Engineer: What chemical problem does this site pose?

Analyst: The target, an alcohol dehydrogenase-like N-terminal domain-containing protein from Sparassis crispa, presents a strand edge that needs backbone hydrogen bonds, beside nonpolar side chains that need covering. Our minibinder lays a strand along that edge and a helix alongside. All structures and outcomes here come from computation, not from an assay.

Engineer: The target sequence is: MPAQQKALIVRYKQGPFVIRAVDIPTPGFGELLVKVESSALNPVDWKMQTRGIFITEYPAVLGLDAAGIVVGFGRRVSGFAIGDRVFTEGAFDNAHATFQQYILADADITAKVCTQHAMCPCLPLR

The starting binder is: HEIVFTIGNSLVRLEFAEEEDGWDLTVTIRHPDGRESEFIAEAAPSREDAIRMGRLLAELFSN

This is the structural model for those sequences.
């Protein structure tokens, strides 16, 4: 694994989205490392960028919900293997926000998707 | 309305439309190995923001 990746960031309050190199996060207890293949940028993400709300530190990575491939995991993770296709919810922090190539995902809110089908974004949200 | 282009060996399609709350964007990337990636941005503040985001997402995820 390289030590750095690319991410779509906002460098300062109300700044534009730009691509920059950032560290690949290390999965901790109960976490997966996921290579992102699909994601969404929601209306709240635009408001965070344009109004500078809900962002606690800069530079900031945004994005919620992602689908991708498990490429690593931390301690006490069961039920997942390298290469599994998964869908997960993002969060408002740089390690779990989804507009970067590799993200952390909480295994408890991550679901495997069927490998015989394309990405299945219609999985129920809870 | 759509814009189609390539980055490296990946084919990129940006589809965008004005909606009630702004501009919606779908980015579809067909990678050279045949896999597809999809990124959706909703309610972009302007058409120019949607296009710029589409190009950024394509650059970020086409490698």
């Amino acid at each position: 694994m390289p030590a750095q990746q690319k991410a779509l960031i906002v460098r300062y309050k109300q700044g534009p989205f730009v691509i920059r190199a950032v560290d690949i996060p290390t999965p901790g207890f109960g976490e997966l490392l996921v290579k992102v293949e699909s994601s969404a940028l929601n209306p709240v993400d635009w408001k965070m960028q344009t109004r500078g709300i809900f962002i606690t530190e800069y530079p900031a990575v945004l994005g919620l919900d992602a689908a991708g491939i498990v490429v690593g995991f931390g301690r006490r993770v069961s039920g997942f293997a390298i290469g599994d296709r998964v869908f997960t919810e993002g969060a408002f922090d740089n390690a779990h926000a989804t507009f970067q190539q590799y993200i952390l995902a909480d295994a408890d809110i991550t679901a495997k998707v069927c490998t015989q089908h394309a990405m299945c974004p219609c999985l129920p949200l809870r | 309305h759509e814009i189609v282009f390539t980055i490296g060996n990946s084919l990129v399609r940006l589809e965008f439309a004005e909606e009630e709350d702004g501009w919606d964007l779908t980015v579809t990337i067909r990678h050279p190995d045949g896999r597809e990636s999809e990124f959706i941005a909703e309610a972009a503040p302007s058409r120019e923001d949607a296009i710029r985001m589409g190009r950024l997402l394509a650059e970020l995820f086409s490698n």

Each candidate changes the working design, our best so far. Is S37L an upgrade for binding?

Analyst: No, it's a predicted sideways move. In the binder's pairing strand, serine hydrogen-bonds to the backbone of target E37. Leucine trades that for a nonpolar contact with the same residue, apparently an even exchange. The working design stands.

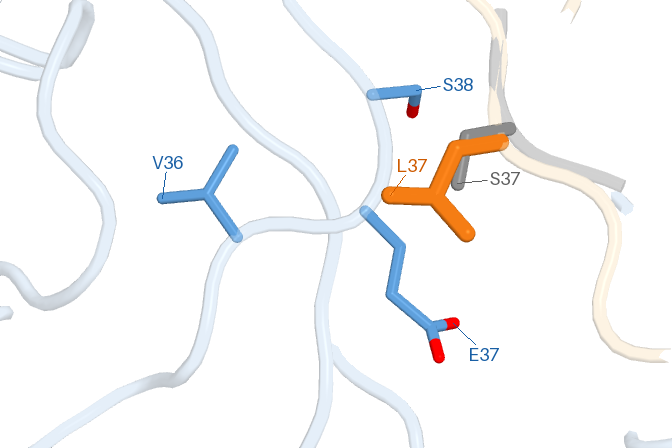
S37L near target E37, with the old side chain gray, the new one orange and target residues blue. Here and below, any dashes link polar atoms that lie close in one sampled model; the text goes by what most predictions agree on, which may be fewer bonds.

Engineer: Can the candidate with R35H and F61Y out-bind the working design?

Analyst: No, it's expected to tie. On the strand, histidine gives up the salt bridge to target E37. On the helix, tyrosine keeps phenylalanine's contacts and adds hydrogen bonds to the backbone of target T98 and Q100. Loss and gain may cancel, and neither change is kept.

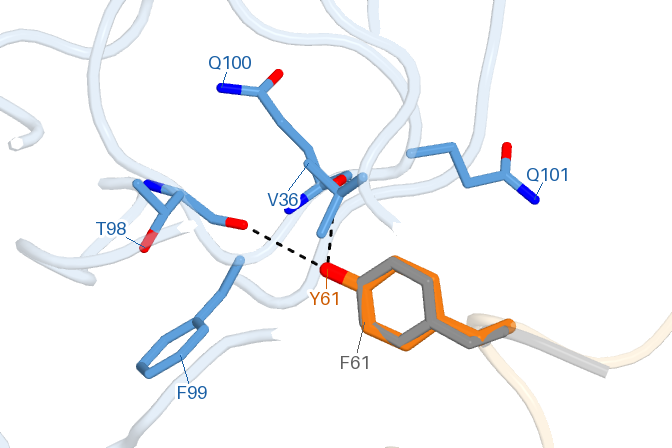
F61Y with target V36, T98 and Q100.

Engineer: How would you describe the impact of A44M?

Analyst: Negative, by prediction. At the strand's end, methionine touches target W46 as alanine does, but binder D49 loses contact with that ring. The longer side chain may crowd the spot, so alanine stays.

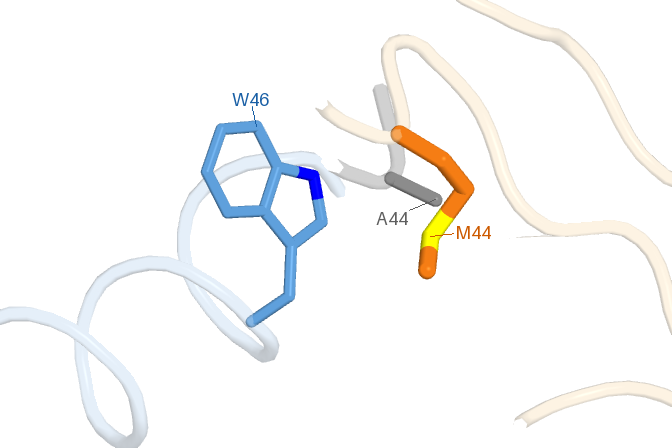
A44M beside target W46.

Engineer: Is binding preserved, improved or reduced following E42N and E59L?

Analyst: Preserved, in the model. Asparagine retains the backbone hydrogen bonds to target L41 and W46 but slips away from target P43. On the helix, leucine only grazes target I19, which glutamate rests against. Those contacts seem to matter little, and the working design stays.

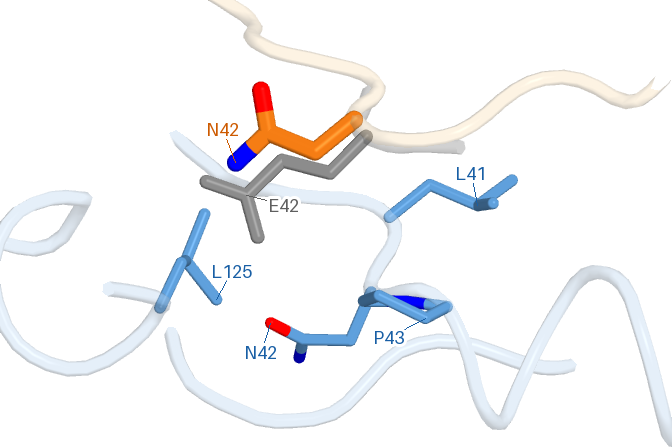
E42N near target L41, N42 and P43.

Engineer: Are I40P and E42Q together an upgrade?

Analyst: No, the prediction is a sideways move. Proline has no backbone NH, and the pairing of binder positions 38 and 40 with target S39 disappears. Its ring meets target A40, perhaps compensating, while glutamine reproduces glutamate's contacts. Neither carries forward.

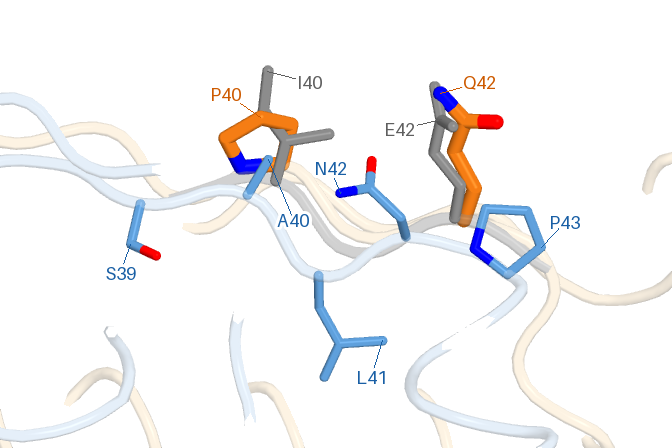
I40P and E42Q along target S39 through P43.

Engineer: Can E38R with L57F out-bind the working design?

Analyst: Yes, it's predicted to. Arginine keeps the backbone bonds to target S38 and S39 and adds pairing with target E37. On the helix, phenylalanine reaches target L41 as well as F99. Either fuller pairing or more nonpolar burial could be responsible. Both changes enter the working design.

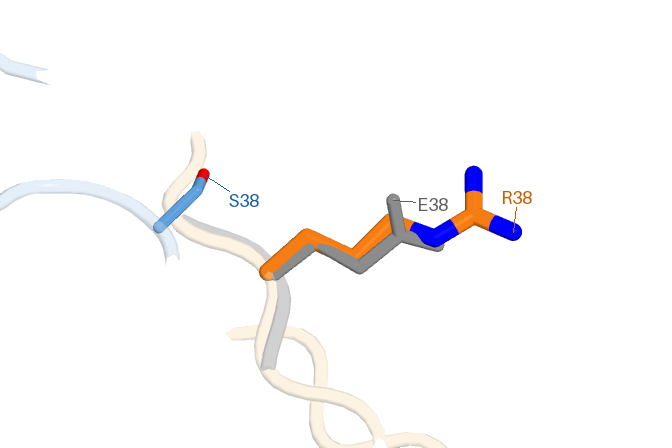
E38R beside target S38.

Engineer: What is the impact of M53N with F57L?

Analyst: Strongly negative, the model says. Methionine spans target F17, L41 and W46, whereas small, polar asparagine reaches only W46. Leucine leaves target L41 and F99, and pairing with target E37 also goes. Uncovering this nonpolar patch is the likely cost, though I can't divide it between the changes. Both are dropped.

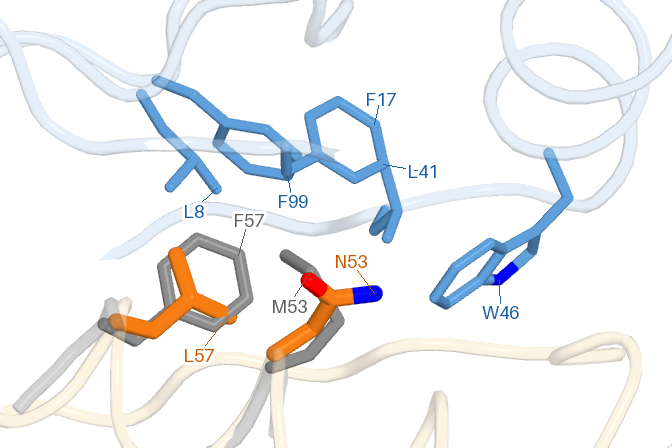
M53N and F57L with target F17, L41, W46 and F99.

Engineer: Do A44L and F57V preserve, improve or reduce binding?

Analyst: They're predicted to reduce it. Leucine still meets target W46, but its bulk may be awkward there, as methionine's seems to be. The short valine holds target F99 and misses L41. Binder F61 picks up F99 too, yet the pair is set aside.

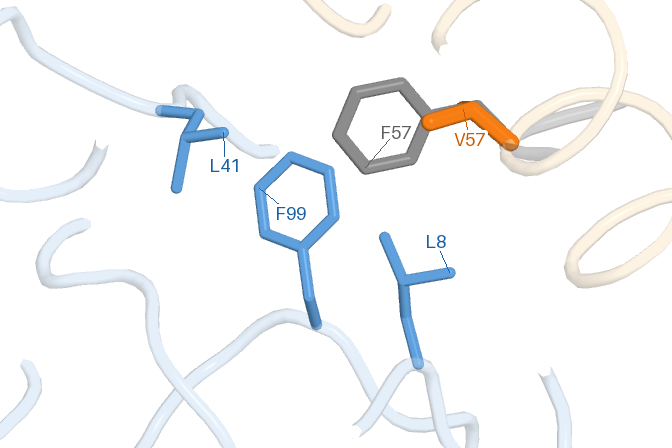
F57V with target L8, L41 and F99.

Engineer: Is F39H an upgrade?

Analyst: No, it's computed to be level. Phenylalanine lies along target E37, S38 and S39. Histidine stays against S38 and hydrogen-bonds to the other two, but binder R38 loses its pairing with target S39, and other neighbouring contacts slip. The new bonds may merely replace what is lost, so phenylalanine remains.

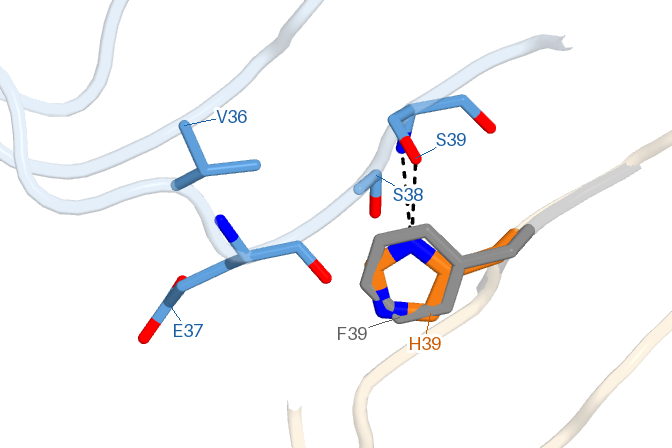
F39H along target V36 through S39.

Engineer: Can F39H combined with L56H out-bind the working design?

Analyst: No, the model has them tied. Binder H39 again hydrogen-bonds to target S39. On the helix, H56 keeps target L8 but exchanges leucine's nonpolar contacts with target F17 and I19 for a bond to the F17 backbone. Polar rings seem tolerable where they find partners. Neither is adopted.

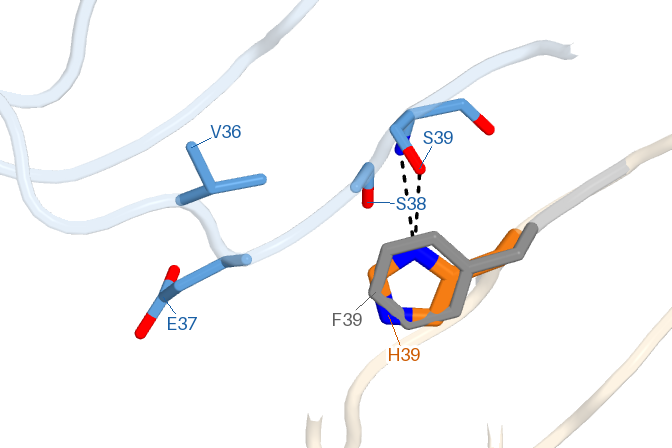
F39H in the paired candidate, beside target S38 and S39.

Engineer: How would you describe the impact of S37L with E42L?

Analyst: Positive, on the predictions. Binder L37 again gives up the hydrogen bond to target E37. Binder L42 keeps the backbone bonds to target L41 and W46 but loses P43, so the contacts don't explain the gain. S37L alone ties on the earlier design, which hints at position 42 without proving it. Both join the working design.

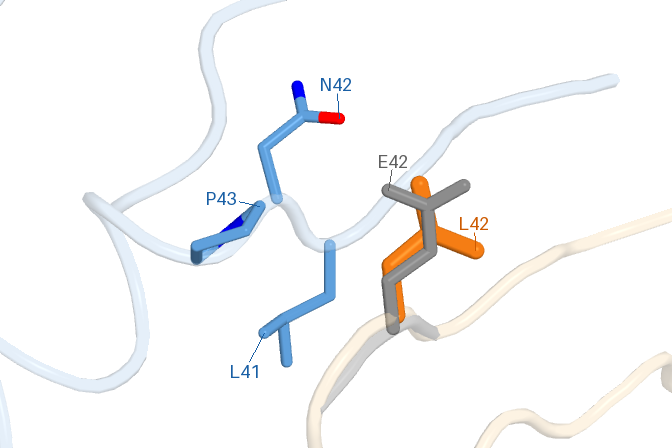
E42L near target L41, N42 and P43.

Engineer: Is binding preserved, improved or reduced following I40W?

Analyst: Improved, as modelled. Isoleucine contributes backbone pairing with target S39 and L41. Tryptophan retains that and spreads its ring over target A40, C120, L123 and P124, while binder L42 gains target P43. Burying this additional surface plausibly explains the result, and tryptophan is kept.

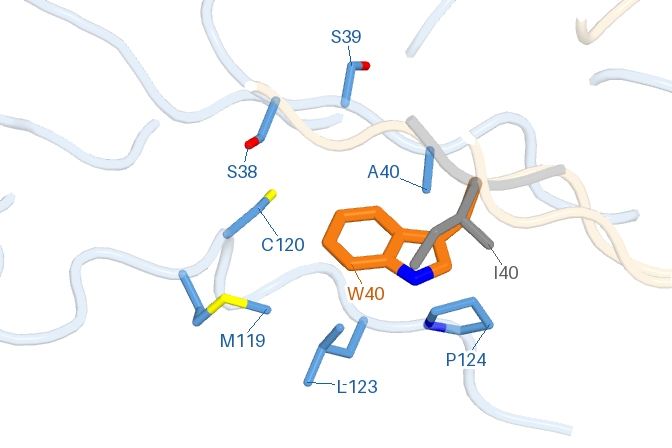
I40W with target A40, C120, L123 and P124.

Engineer: Is F57M an upgrade?

Analyst: Yes, a predicted upgrade. Methionine keeps target L41 and F99 and lets go of L8. Binder M53 now reaches target L8, and binder F39 reaches target V36 and F99. I infer that a flexible chain lets its neighbours settle better than a rigid ring does. It carries forward.

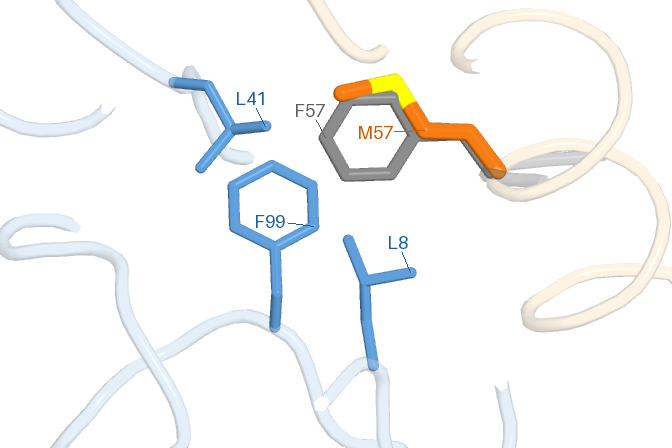
F57M with target L8, L41 and F99.

Engineer: Can A41V with A44V out-bind the working design?

Analyst: No, it's predicted to fall far short. Both strand alanines touch target W46. Binder V44 still does, but V41 shifts to target L41. Binder M53 loses target L8 and L41, and binder F39 loses target F99. The branched side chains may wedge the surfaces apart, so both alanines stay.

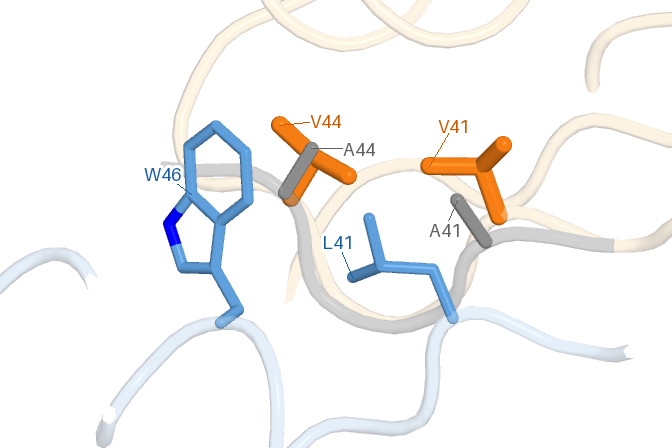
A41V and A44V with target L41 and W46.

Engineer: What is the impact of M57Q?

Analyst: Negligible, most likely, by the model. Glutamine keeps target F99 and loses L41, so that L41 contact seems dispensable here. Its similar length and flexibility may matter more than its polarity. Methionine remains.

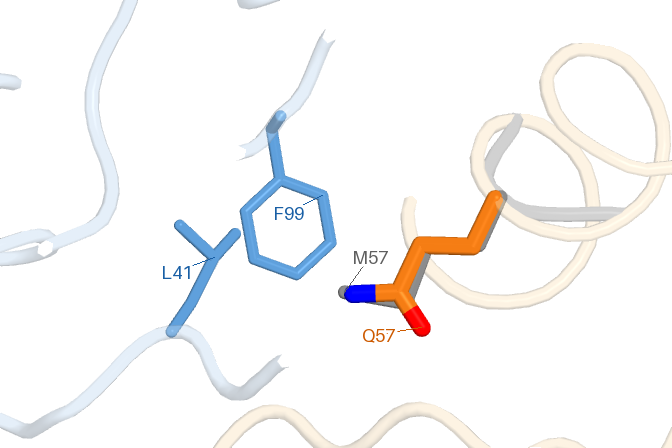
M57Q with target L41 and F99.

Engineer: Does L42D preserve, improve or reduce binding?

Analyst: It sharply reduces predicted binding. In the working design, leucine lies against target P43, P124 and R126. Aspartate keeps P43 and the backbone bonds but loses the other two, and the salt bridges from binder D21 and D24 to target R126 vanish. A short, charged group probably can't support this target loop. Leucine stays.

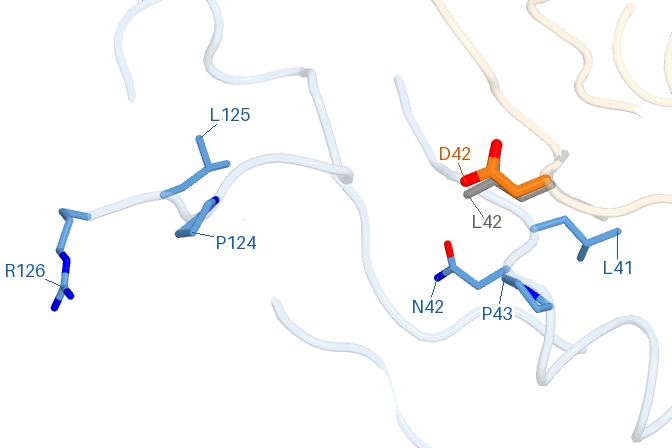
L42D with target P43, P124 and R126.

Engineer: Is A44G an upgrade?

Analyst: No, it's a large predicted downgrade. Alanine's methyl rests on target W46, and with glycine the model finds no reliable bound arrangement, so there are no new contacts to interpret. Losing the methyl and loosening the backbone could both contribute. Alanine is retained.

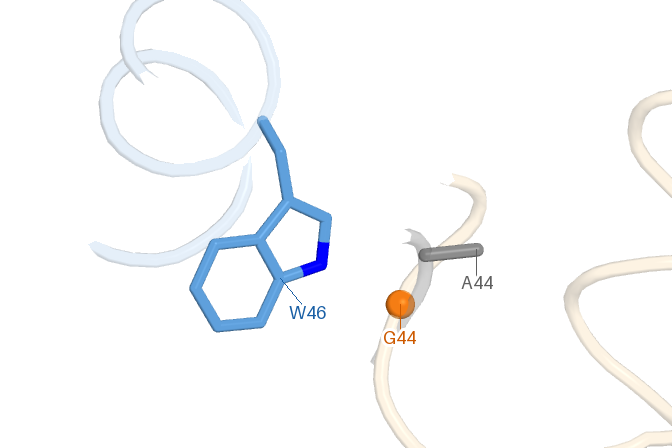
A44G beside target W46.

Engineer: Can D24E out-bind the working design?

Analyst: No, it's expected to fall short. From a neighbouring binder strand, aspartate forms a salt bridge with target R126. Glutamate has the same charge but finds no lasting partner. Binder D21 loses its bridge too, and binder L42 leaves target P124. The extra methylene probably spoils the geometry, so aspartate stays.

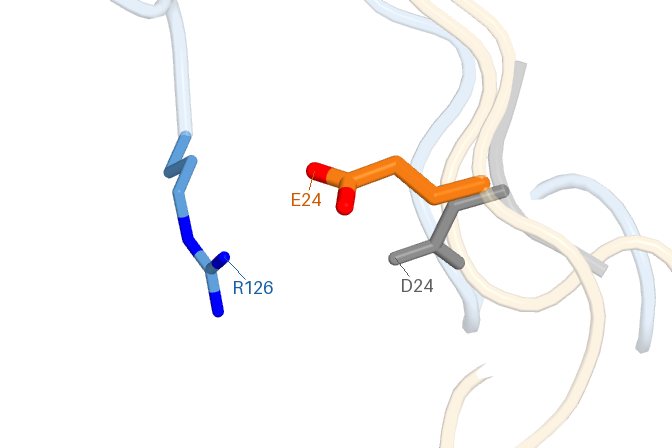
D24E beside target R126.

Engineer: How would you describe the impact of A41F?

Analyst: Heavily negative, as computed. Phenylalanine abandons alanine's contact with target W46 for L41 and F99. Binder M53 loses target L41, and binder F39 loses target V36 and F99. The ring appears to displace well-placed neighbours, and it isn't kept.

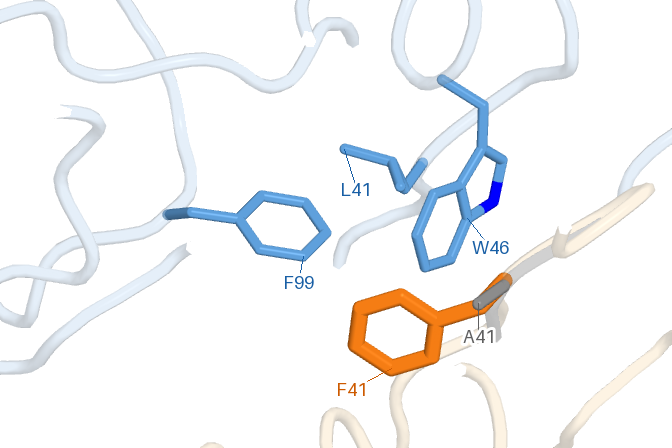
A41F with target L41, W46 and F99.

Engineer: Which design comes out best overall?

Analyst: The one carrying S37L, E38R, I40W, E42L and L57M. It's predicted to bind far better than the start, with a confidently modelled interface.

Its sequence is: HEIVFTIGNSLVRLEFAEEEDGWDLTVTIRHPDGRELRFWALAAPSREDAIRMGRLMAELFSN

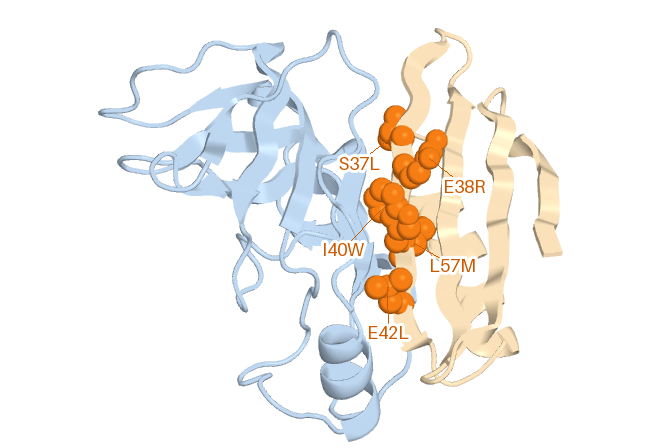
The final complex, with the target pale blue, the binder pale orange and side chains that differ from the start as orange spheres.

Engineer: So what does this target want from a binder?

Analyst: The predictions favor a strand paired with target E37 through L41, using the backbone of binder positions 38, 40 and 42. They favor tryptophan at binder 40, covering target A40, C120 and P124, and leucine at binder 42, against target P43, P124 and R126. Binder D21 and D24 bridge to that arginine, with aspartate preferred to glutamate at 24.

On the binder helix, they favor a long nonpolar side chain at 53, over target L8, F17, L41 and W46, though that position is only tested in a pair. Position 57 suits a long, flexible one, methionine or glutamine, near target F99. Binder positions 37, 39 and 56 appear more tolerant.

Beside target W46, the predictions favor alanine at binder 41 and 44. They argue against bulk at either position, glycine at 44 and aspartate at 42.